The target is a stress responsive A/B barrel domain from Aeromonadales: MIKHVVMWKFKEGTEAQMNQFLDGLRGLVGQIEVLKSLEVGANINPKEKFSASLICEFDSMEDLNSYATDPRHVAVASICKDITLERVAVDFEE

The starting design is a 65-residue minibinder: QDLLERFGSEDAIFYLFYALHFKDESAVSDLSASERRRITRYAIRNPKRFQRFVRDNGLKVKSDA

The site combines a helical surface of the target, roughly L64 to K81, with a neighbouring patch that includes its strand residues H4, W8 and R87 and helix residue F21. In the starting design, binder helices 2, 3 and 4 gather around target T69, P71 and V74, while the binder's C-terminal tail reaches the strands. All structures and effects on binding described here are computed, not measured.

Each trial mutates the reference, meaning the best design so far, and is compared with it. Mutations are always in the binder.

Trial 1 makes F17->L/A43->S/I44->T. In the starting design, F17 rests against target P71 and V74, A43 grazes P71, and I44 lies against P71 and R72. The modelled interaction gets weaker. The variant cannot be placed reliably on the target, so its contacts are unknown. Smaller or more polar side chains may cover the proline ring less well, but no single mutation can be blamed.

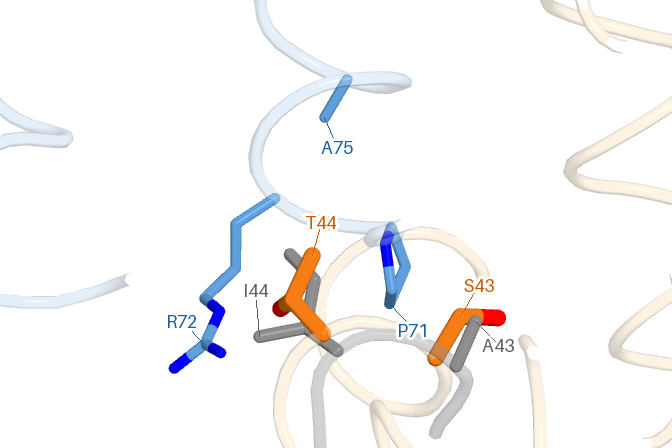
I44->T and A43->S beside target P71, R72 and A75, with old side chains in gray, new ones in orange and target residues in blue. Only one of the repeated predictions is pictured each time, with dashes for its possible hydrogen bonds; a bond that most other predictions lack is treated as absent in the text.

Trial 2 tests F17->V/K23->R/V61->G/D64->N. Besides the F17 contacts, this involves V61, which touches target T69, and K23 and D64, whose backbones hydrogen-bond to target K81 and W8 respectively. The set is predicted to weaken binding. Again no dependable pose emerges, though the loss of nonpolar bulk at binder positions 17 and 61 is a plausible cause.

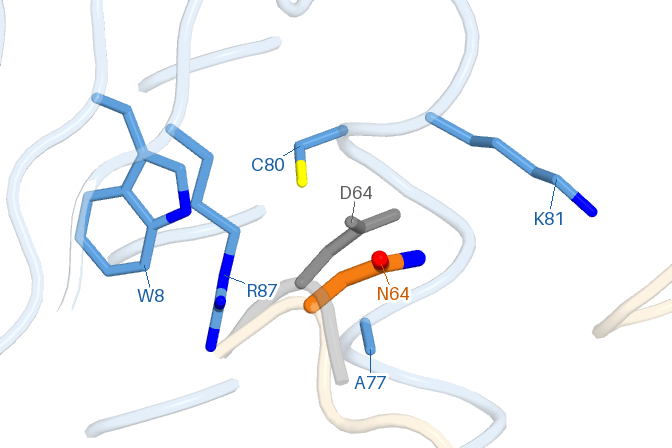
D64->N among target W8, A77, C80, K81 and R87.

Trial 3 introduces H21->F/S63->P/D64->F. Binder H21 contacts target V74, A75 and S78 and hydrogen-bonds to S78, while the backbones of S63 and D64 bond to target R87 and W8. Predicted binding is essentially unchanged, and the starting design stays the reference. The phenylalanine at 64 nestles among target W8, F21, A77, C80, T84 and R87, and the proline meets target A68, but position 21 loses its bond to S78. Gains and losses may cancel.

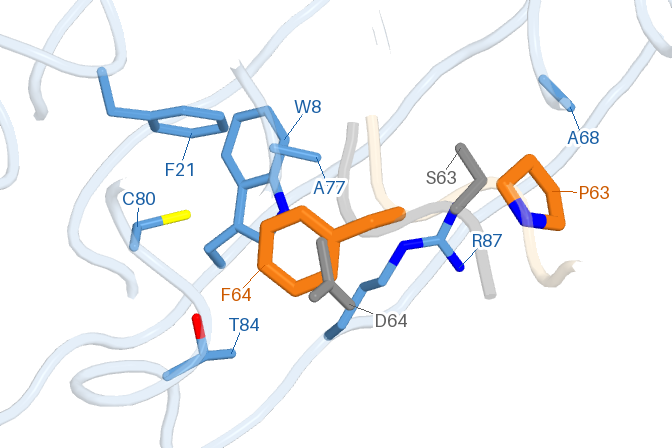
D64->F and S63->P with target W8, F21, A68, A77, C80, T84 and R87.

Trial 4 combines F17->M/I44->M/V54->W. F17 and I44 both lean on target P71, and V54 only brushes target T69. The result is a weaker modelled interaction. The tryptophan reaches target T69 and V74, and M44 keeps the isoleucine's partners, but M17 leaves P71 and binder A65 loses its backbone bond to target H4. The added bulk apparently does not make up for these losses.

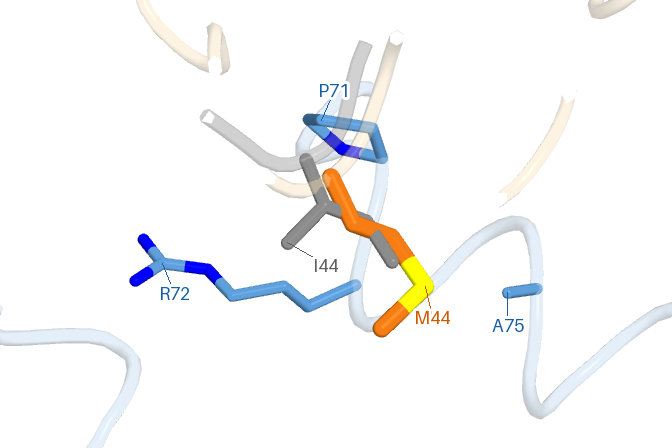
I44->M next to target P71, R72 and A75.

Trial 5 makes D2->S/R37->E/S63->R/D64->E. D2 and R37 have no lasting contact with the target, whereas S63 and D64 hold target R87 and W8 through backbone bonds. This is predicted to strengthen binding, and all four mutations enter the reference. R63 forms a salt bridge with target D91 and lies against A68, while E64 and A65 add backbone bonds to target R87 and Y67 respectively. A better secured tail is the likely reason, although the two other mutations may contribute.

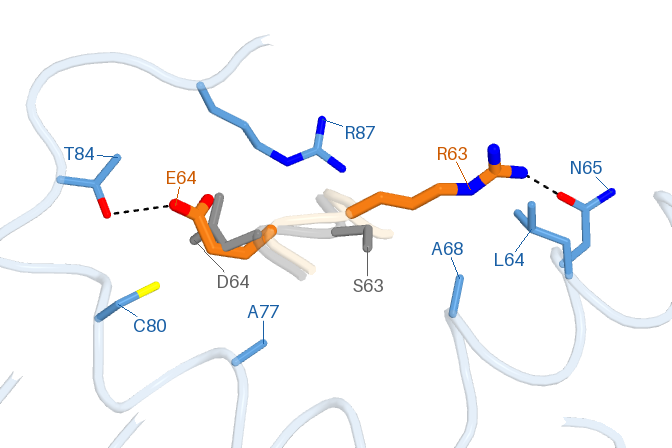
D64->E and S63->R with target L64, A68, A77, C80 and R87.

Trial 6 tries F17->L/K23->T/Q51->E/V61->S. Binder Q51 hydrogen-bonds to target S66 and rests on T69 and D70. F17 covers target P71 and V74, K23 grazes target K81, and V61 touches T69. The modelled interaction gets much weaker, and no trustworthy pose is found. Glutamate cannot donate hydrogen bonds as glutamine does and would bring negative charge near target D70, which may be part of the cost.

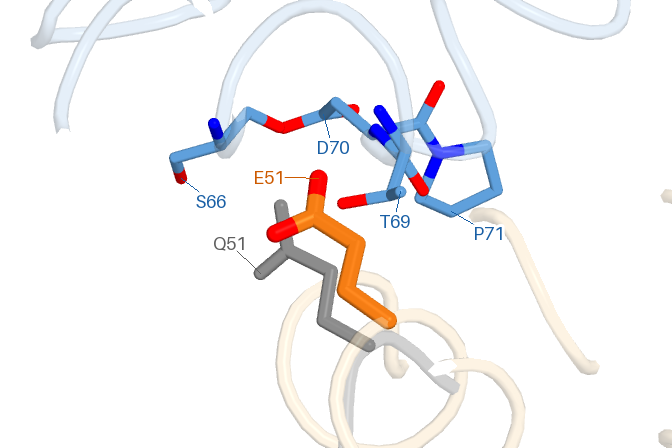
Q51->E near target S66, T69, D70 and P71, with the variant laid onto the reference pose.

Trial 7 is the single mutation I44->A, at a residue lying against target P71 and R72. Binding is predicted to weaken. Alanine hardly reaches either residue, which suggests that in this reference the larger side chain supplies useful nonpolar contact.

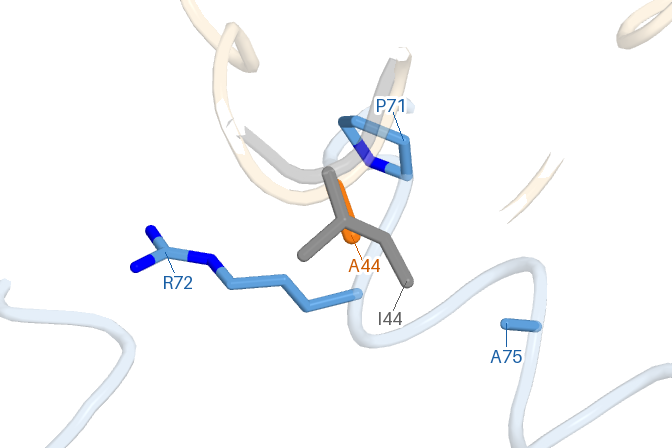
I44->A beside target P71, R72 and A75.

Trial 8 makes F22->V alone, replacing a helix 2 ring that sits against target V74. The modelled interaction gets much stronger, and V22 is carried forward. Valine only skims target V74 and K81. Elsewhere, binder A65 gains a backbone bond to target H73, while H21 loses contact with V74 and I44 with target P71. These contacts do not readily explain so large a gain; perhaps the bulky ring keeps the rest of the binder from seating well.

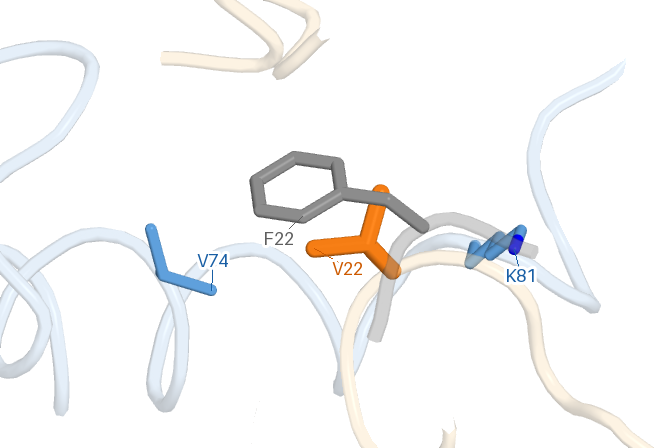
F22->V with target V74 and K81.

Trial 9 tests K23->R/A43->M/R63->K/A65->S. K23 now has no stable contact, A43 grazes target P71, and R63 pairs with target D91. A65 tucks against target W8, F21 and L25, with backbone bonds to H4, Y67 and H73. The combination is predicted to weaken binding greatly. Yet K63 keeps the salt bridge, R23 gains contacts with target S78 and K81, and S65 stays in place, though without the H4 bond. The contacts offer little explanation, but a hydroxyl in so nonpolar a pocket may be costly.

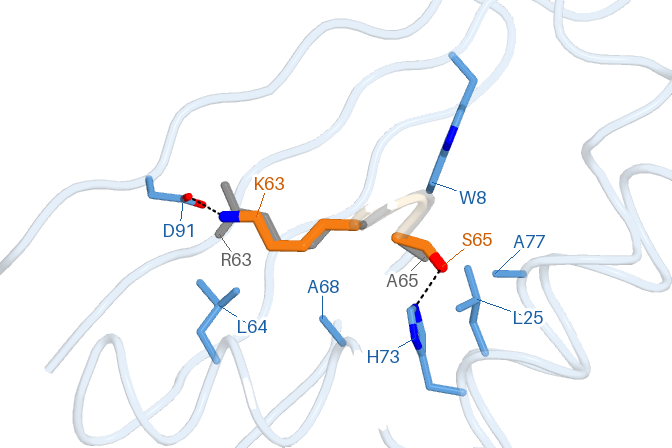
A65->S and R63->K among target W8, L25, L64, A68, H73 and D91.

Trial 10 introduces T40->Q/Q51->F/R63->M/E64->I. T40 brushes target A75, Q51 hydrogen-bonds to target S66 and T69, R63 bridges to target D91, and the E64 backbone bonds to target W8 and R87. A much weaker modelled interaction follows. F51 makes none of the glutamine's hydrogen bonds, and the tail shifts: I64 takes over the contact with target A68, M63 is left loosely touching the target helix, and A65 loses target H4 and W8. Either disruption could account for the drop.

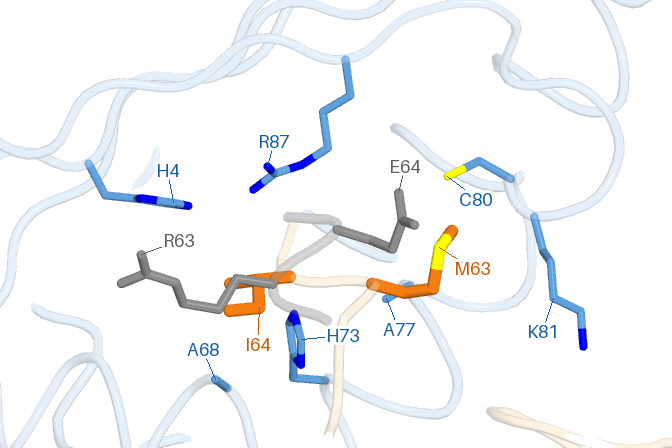
E64->I and R63->M with target H4, A68, H73, A77, C80, K81 and R87.

Trial 11 combines A43->S/Q51->S/A65->G. A43 sits at the edge of target P71, Q51 bonds to target S66 and T69, and the A65 methyl group meets target W8, F21 and L25. Predicted binding weakens sharply. S51 still bonds to T69 but no longer reaches S66, and glycine has no side chain to offer the pocket. Both losses probably matter, and glycine may also make the tail floppier.

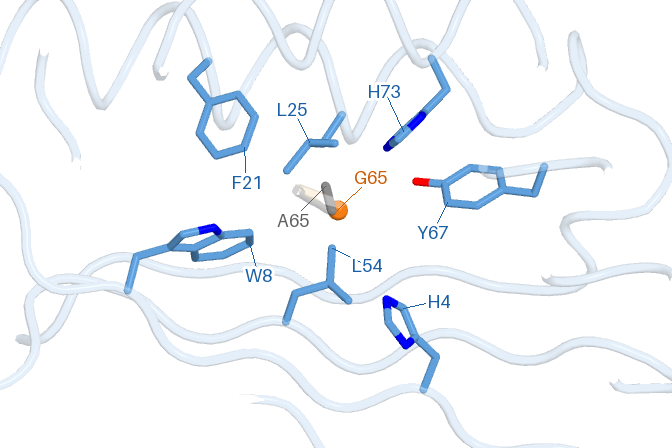
A65->G surrounded by target H4, W8, F21, L25, L54, Y67 and H73.

Trial 12 changes only F17->N, where the ring spans target P71, V74 and A75. The modelled interaction gets far weaker. Asparagine retains just a glancing contact with P71. Binder H21 also loses its bond to target S78, and A65 its contacts with target W8 and Y67. This nonpolar stretch of helix seems to need a large hydrophobic partner, which may help position the rest of the binder too.

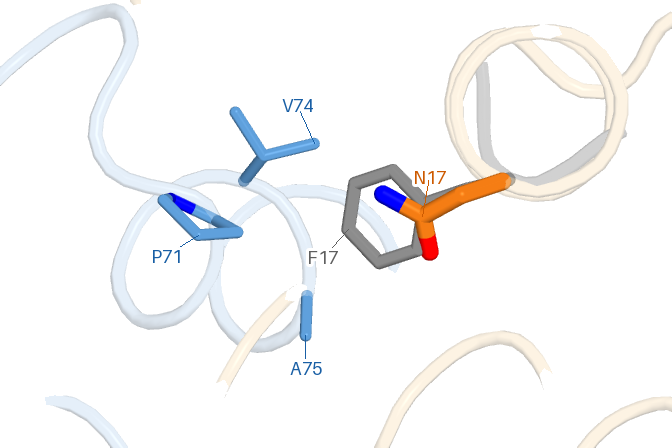
F17->N facing target P71, V74 and A75.

Trial 13 makes K23->R/D24->S/A43->S. K23 has no persistent partner, while D24 and A43 lightly touch target K81 and P71 respectively. Predicted binding stays about level, and the mutations are not kept. The new residues engage the target as little as the old ones, consistent with tolerant positions at the rim of the interface.

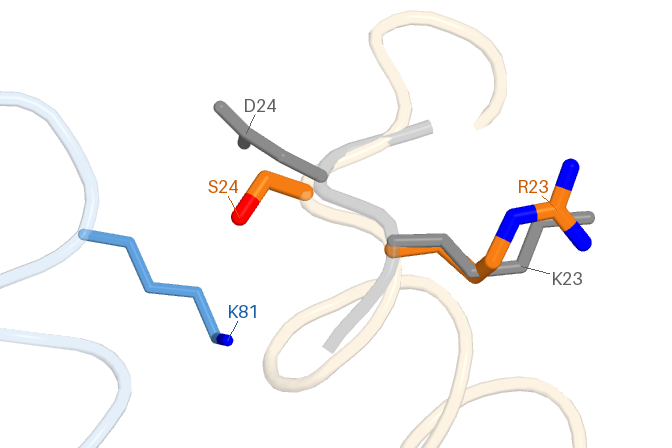
D24->S and K23->R near target K81.

Trial 14 tries R36->K/I44->A/R63->M. R36 makes no regular contact, I44 now rests only on target R72, and R63 lies along target L64 and A68 while pairing with D91. The modelled interaction gets stronger, and this variant becomes the reference. M63 gives up the salt bridge but fits against target H4, L64, Y67 and A68, a surface suited to a flexible nonpolar chain. A44 still meets R72, and binder A43 settles onto target P71.

Methionine may drive the gain, but it is not tested alone. In trial 10 it has different companion mutations and sits elsewhere. Likewise, I44->A may cost less than in trial 7 because the isoleucine has already lost its contact with P71.

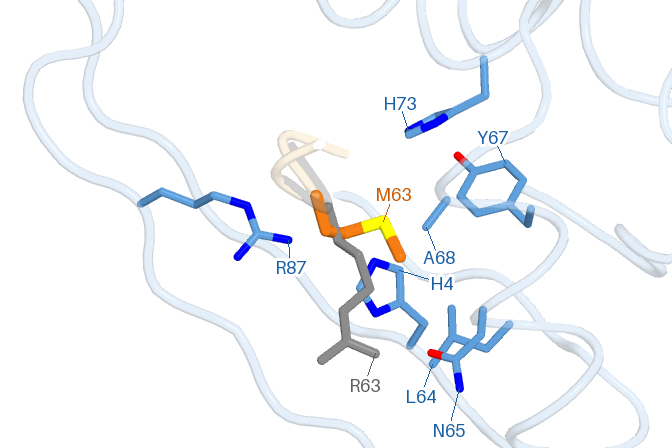
R63->M with target H4, L64, Y67, A68, H73 and R87.

Trial 15 tests H21->Y/F50->W/K60->E/E64->D. H21 hydrogen-bonds to target S78, F50 leans on target P71, K60 has no settled contact, and E64 touches target A77 while its backbone bonds to W8 and R87. These mutations are predicted to weaken binding. W50 gains a hydrogen bond to the backbone of target T69 and D64 a salt bridge to target K81, but Y21 loses the S78 bond. That loss, or the difficulty of fitting larger rings, may outweigh the additions.

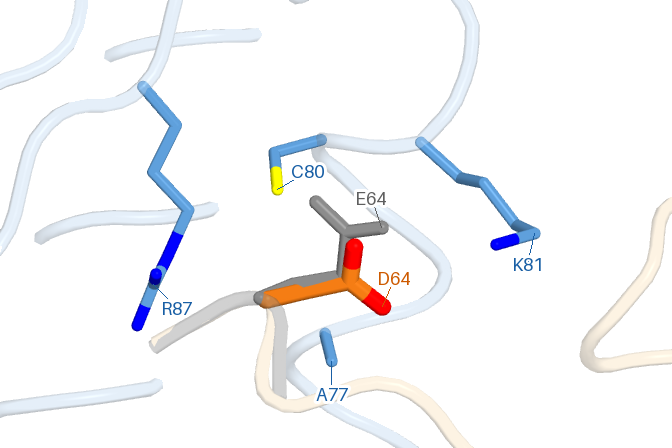
E64->D beside target A77, C80, K81 and R87.

Trial 16 isolates Q51->L, removing the amide that hydrogen-bonds to target S66 and T69. The modelled interaction becomes much weaker. Leucine still lies against T69 but makes none of those bonds, and binder M63 loses contact with target Y67. Since the two side chains are similar in size, the polar bonds are probably what this position contributes.

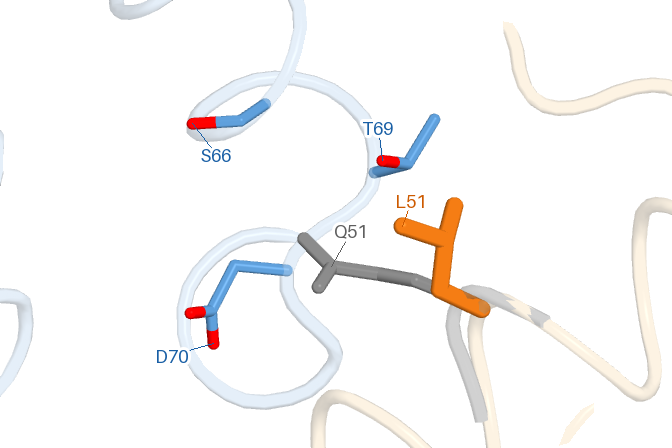
Q51->L with target S66, T69 and D70.

Trial 17 makes E64->D by itself. The glutamate touches target A77, and its backbone bonds to target W8 and R87. There is no appreciable change in predicted binding, so E64 stays. Aspartate loses A77 but preserves the backbone bonds, which seem to matter more than side-chain length. This also points to the other mutations as the source of the decline in trial 15.

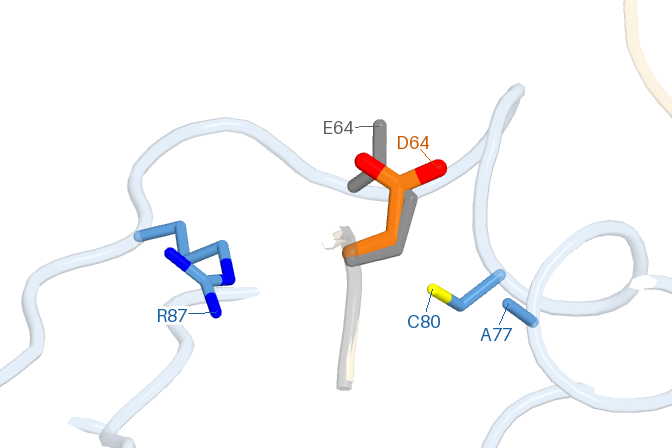
E64->D next to target A77, C80 and R87.

Trial 18 combines D24->N/F50->H/Q51->M/A65->E. D24 grazes target K81, F50 rests on target P71, Q51 bonds to target S66 and T69, and A65 sits against target F21 and L25. Binding is predicted to weaken greatly. The variant's placement is too uncertain to read contacts from, but removing the glutamine amide and putting a charged side chain at a nonpolar pocket are both likely liabilities.

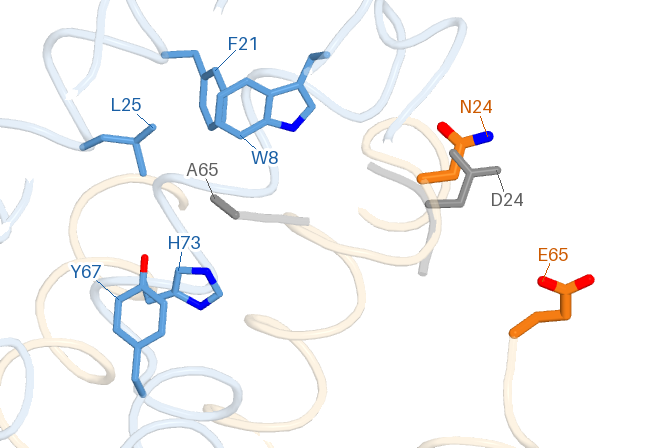
A65->E and D24->N, with the variant laid onto the reference pose and target W8, F21, L25, Y67 and H73 drawn.

The best design overall is the one from trial 14: QSLLERFGSEDAIFYLFYALHVKDESAVSDLSASEKERITRYAARNPKRFQRFVRDNGLKVKMEA

It carries D2->S/F22->V/R36->K/R37->E/I44->A/S63->M/D64->E. Its interface is confidently predicted, and its modelled interaction is much stronger than that of the starting design.

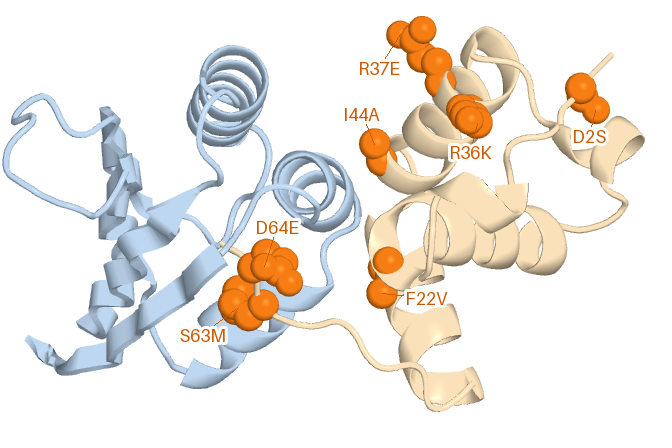
The whole final complex, with the target in pale blue, the binder in pale orange and side chains that differ from the start as orange spheres.

On the target's helical face, the predictions favor a large hydrophobic ring at binder position 17, covering target P71, V74 and A75, and a glutamine at 51, hydrogen-bonding to target S66 and T69. Single mutations support both. Binder A43, A44, P47 and F50 complete the nonpolar cover around target P71 and R72, and H21 supplies a hydrogen bond to target S78. At binder position 22, valine is strongly favored over phenylalanine.

In the tail, the predictions favor a backbone that bonds to target H4, W8, Y67 and R87. The side-chain evidence here comes mostly from combined mutations. It points to a long residue at 63, such as methionine against target L64, Y67 and A68, and to alanine at 65, facing target F21 and L25. Position 64 accepts either glutamate or aspartate.

The changes to avoid, by these predictions, are a small or polar residue at 17, loss of the amide at 51, a return to the bulky ring at 22 and, less certainly, glycine or a polar or charged residue at 65. Extra contacts elsewhere do not reliably compensate for them.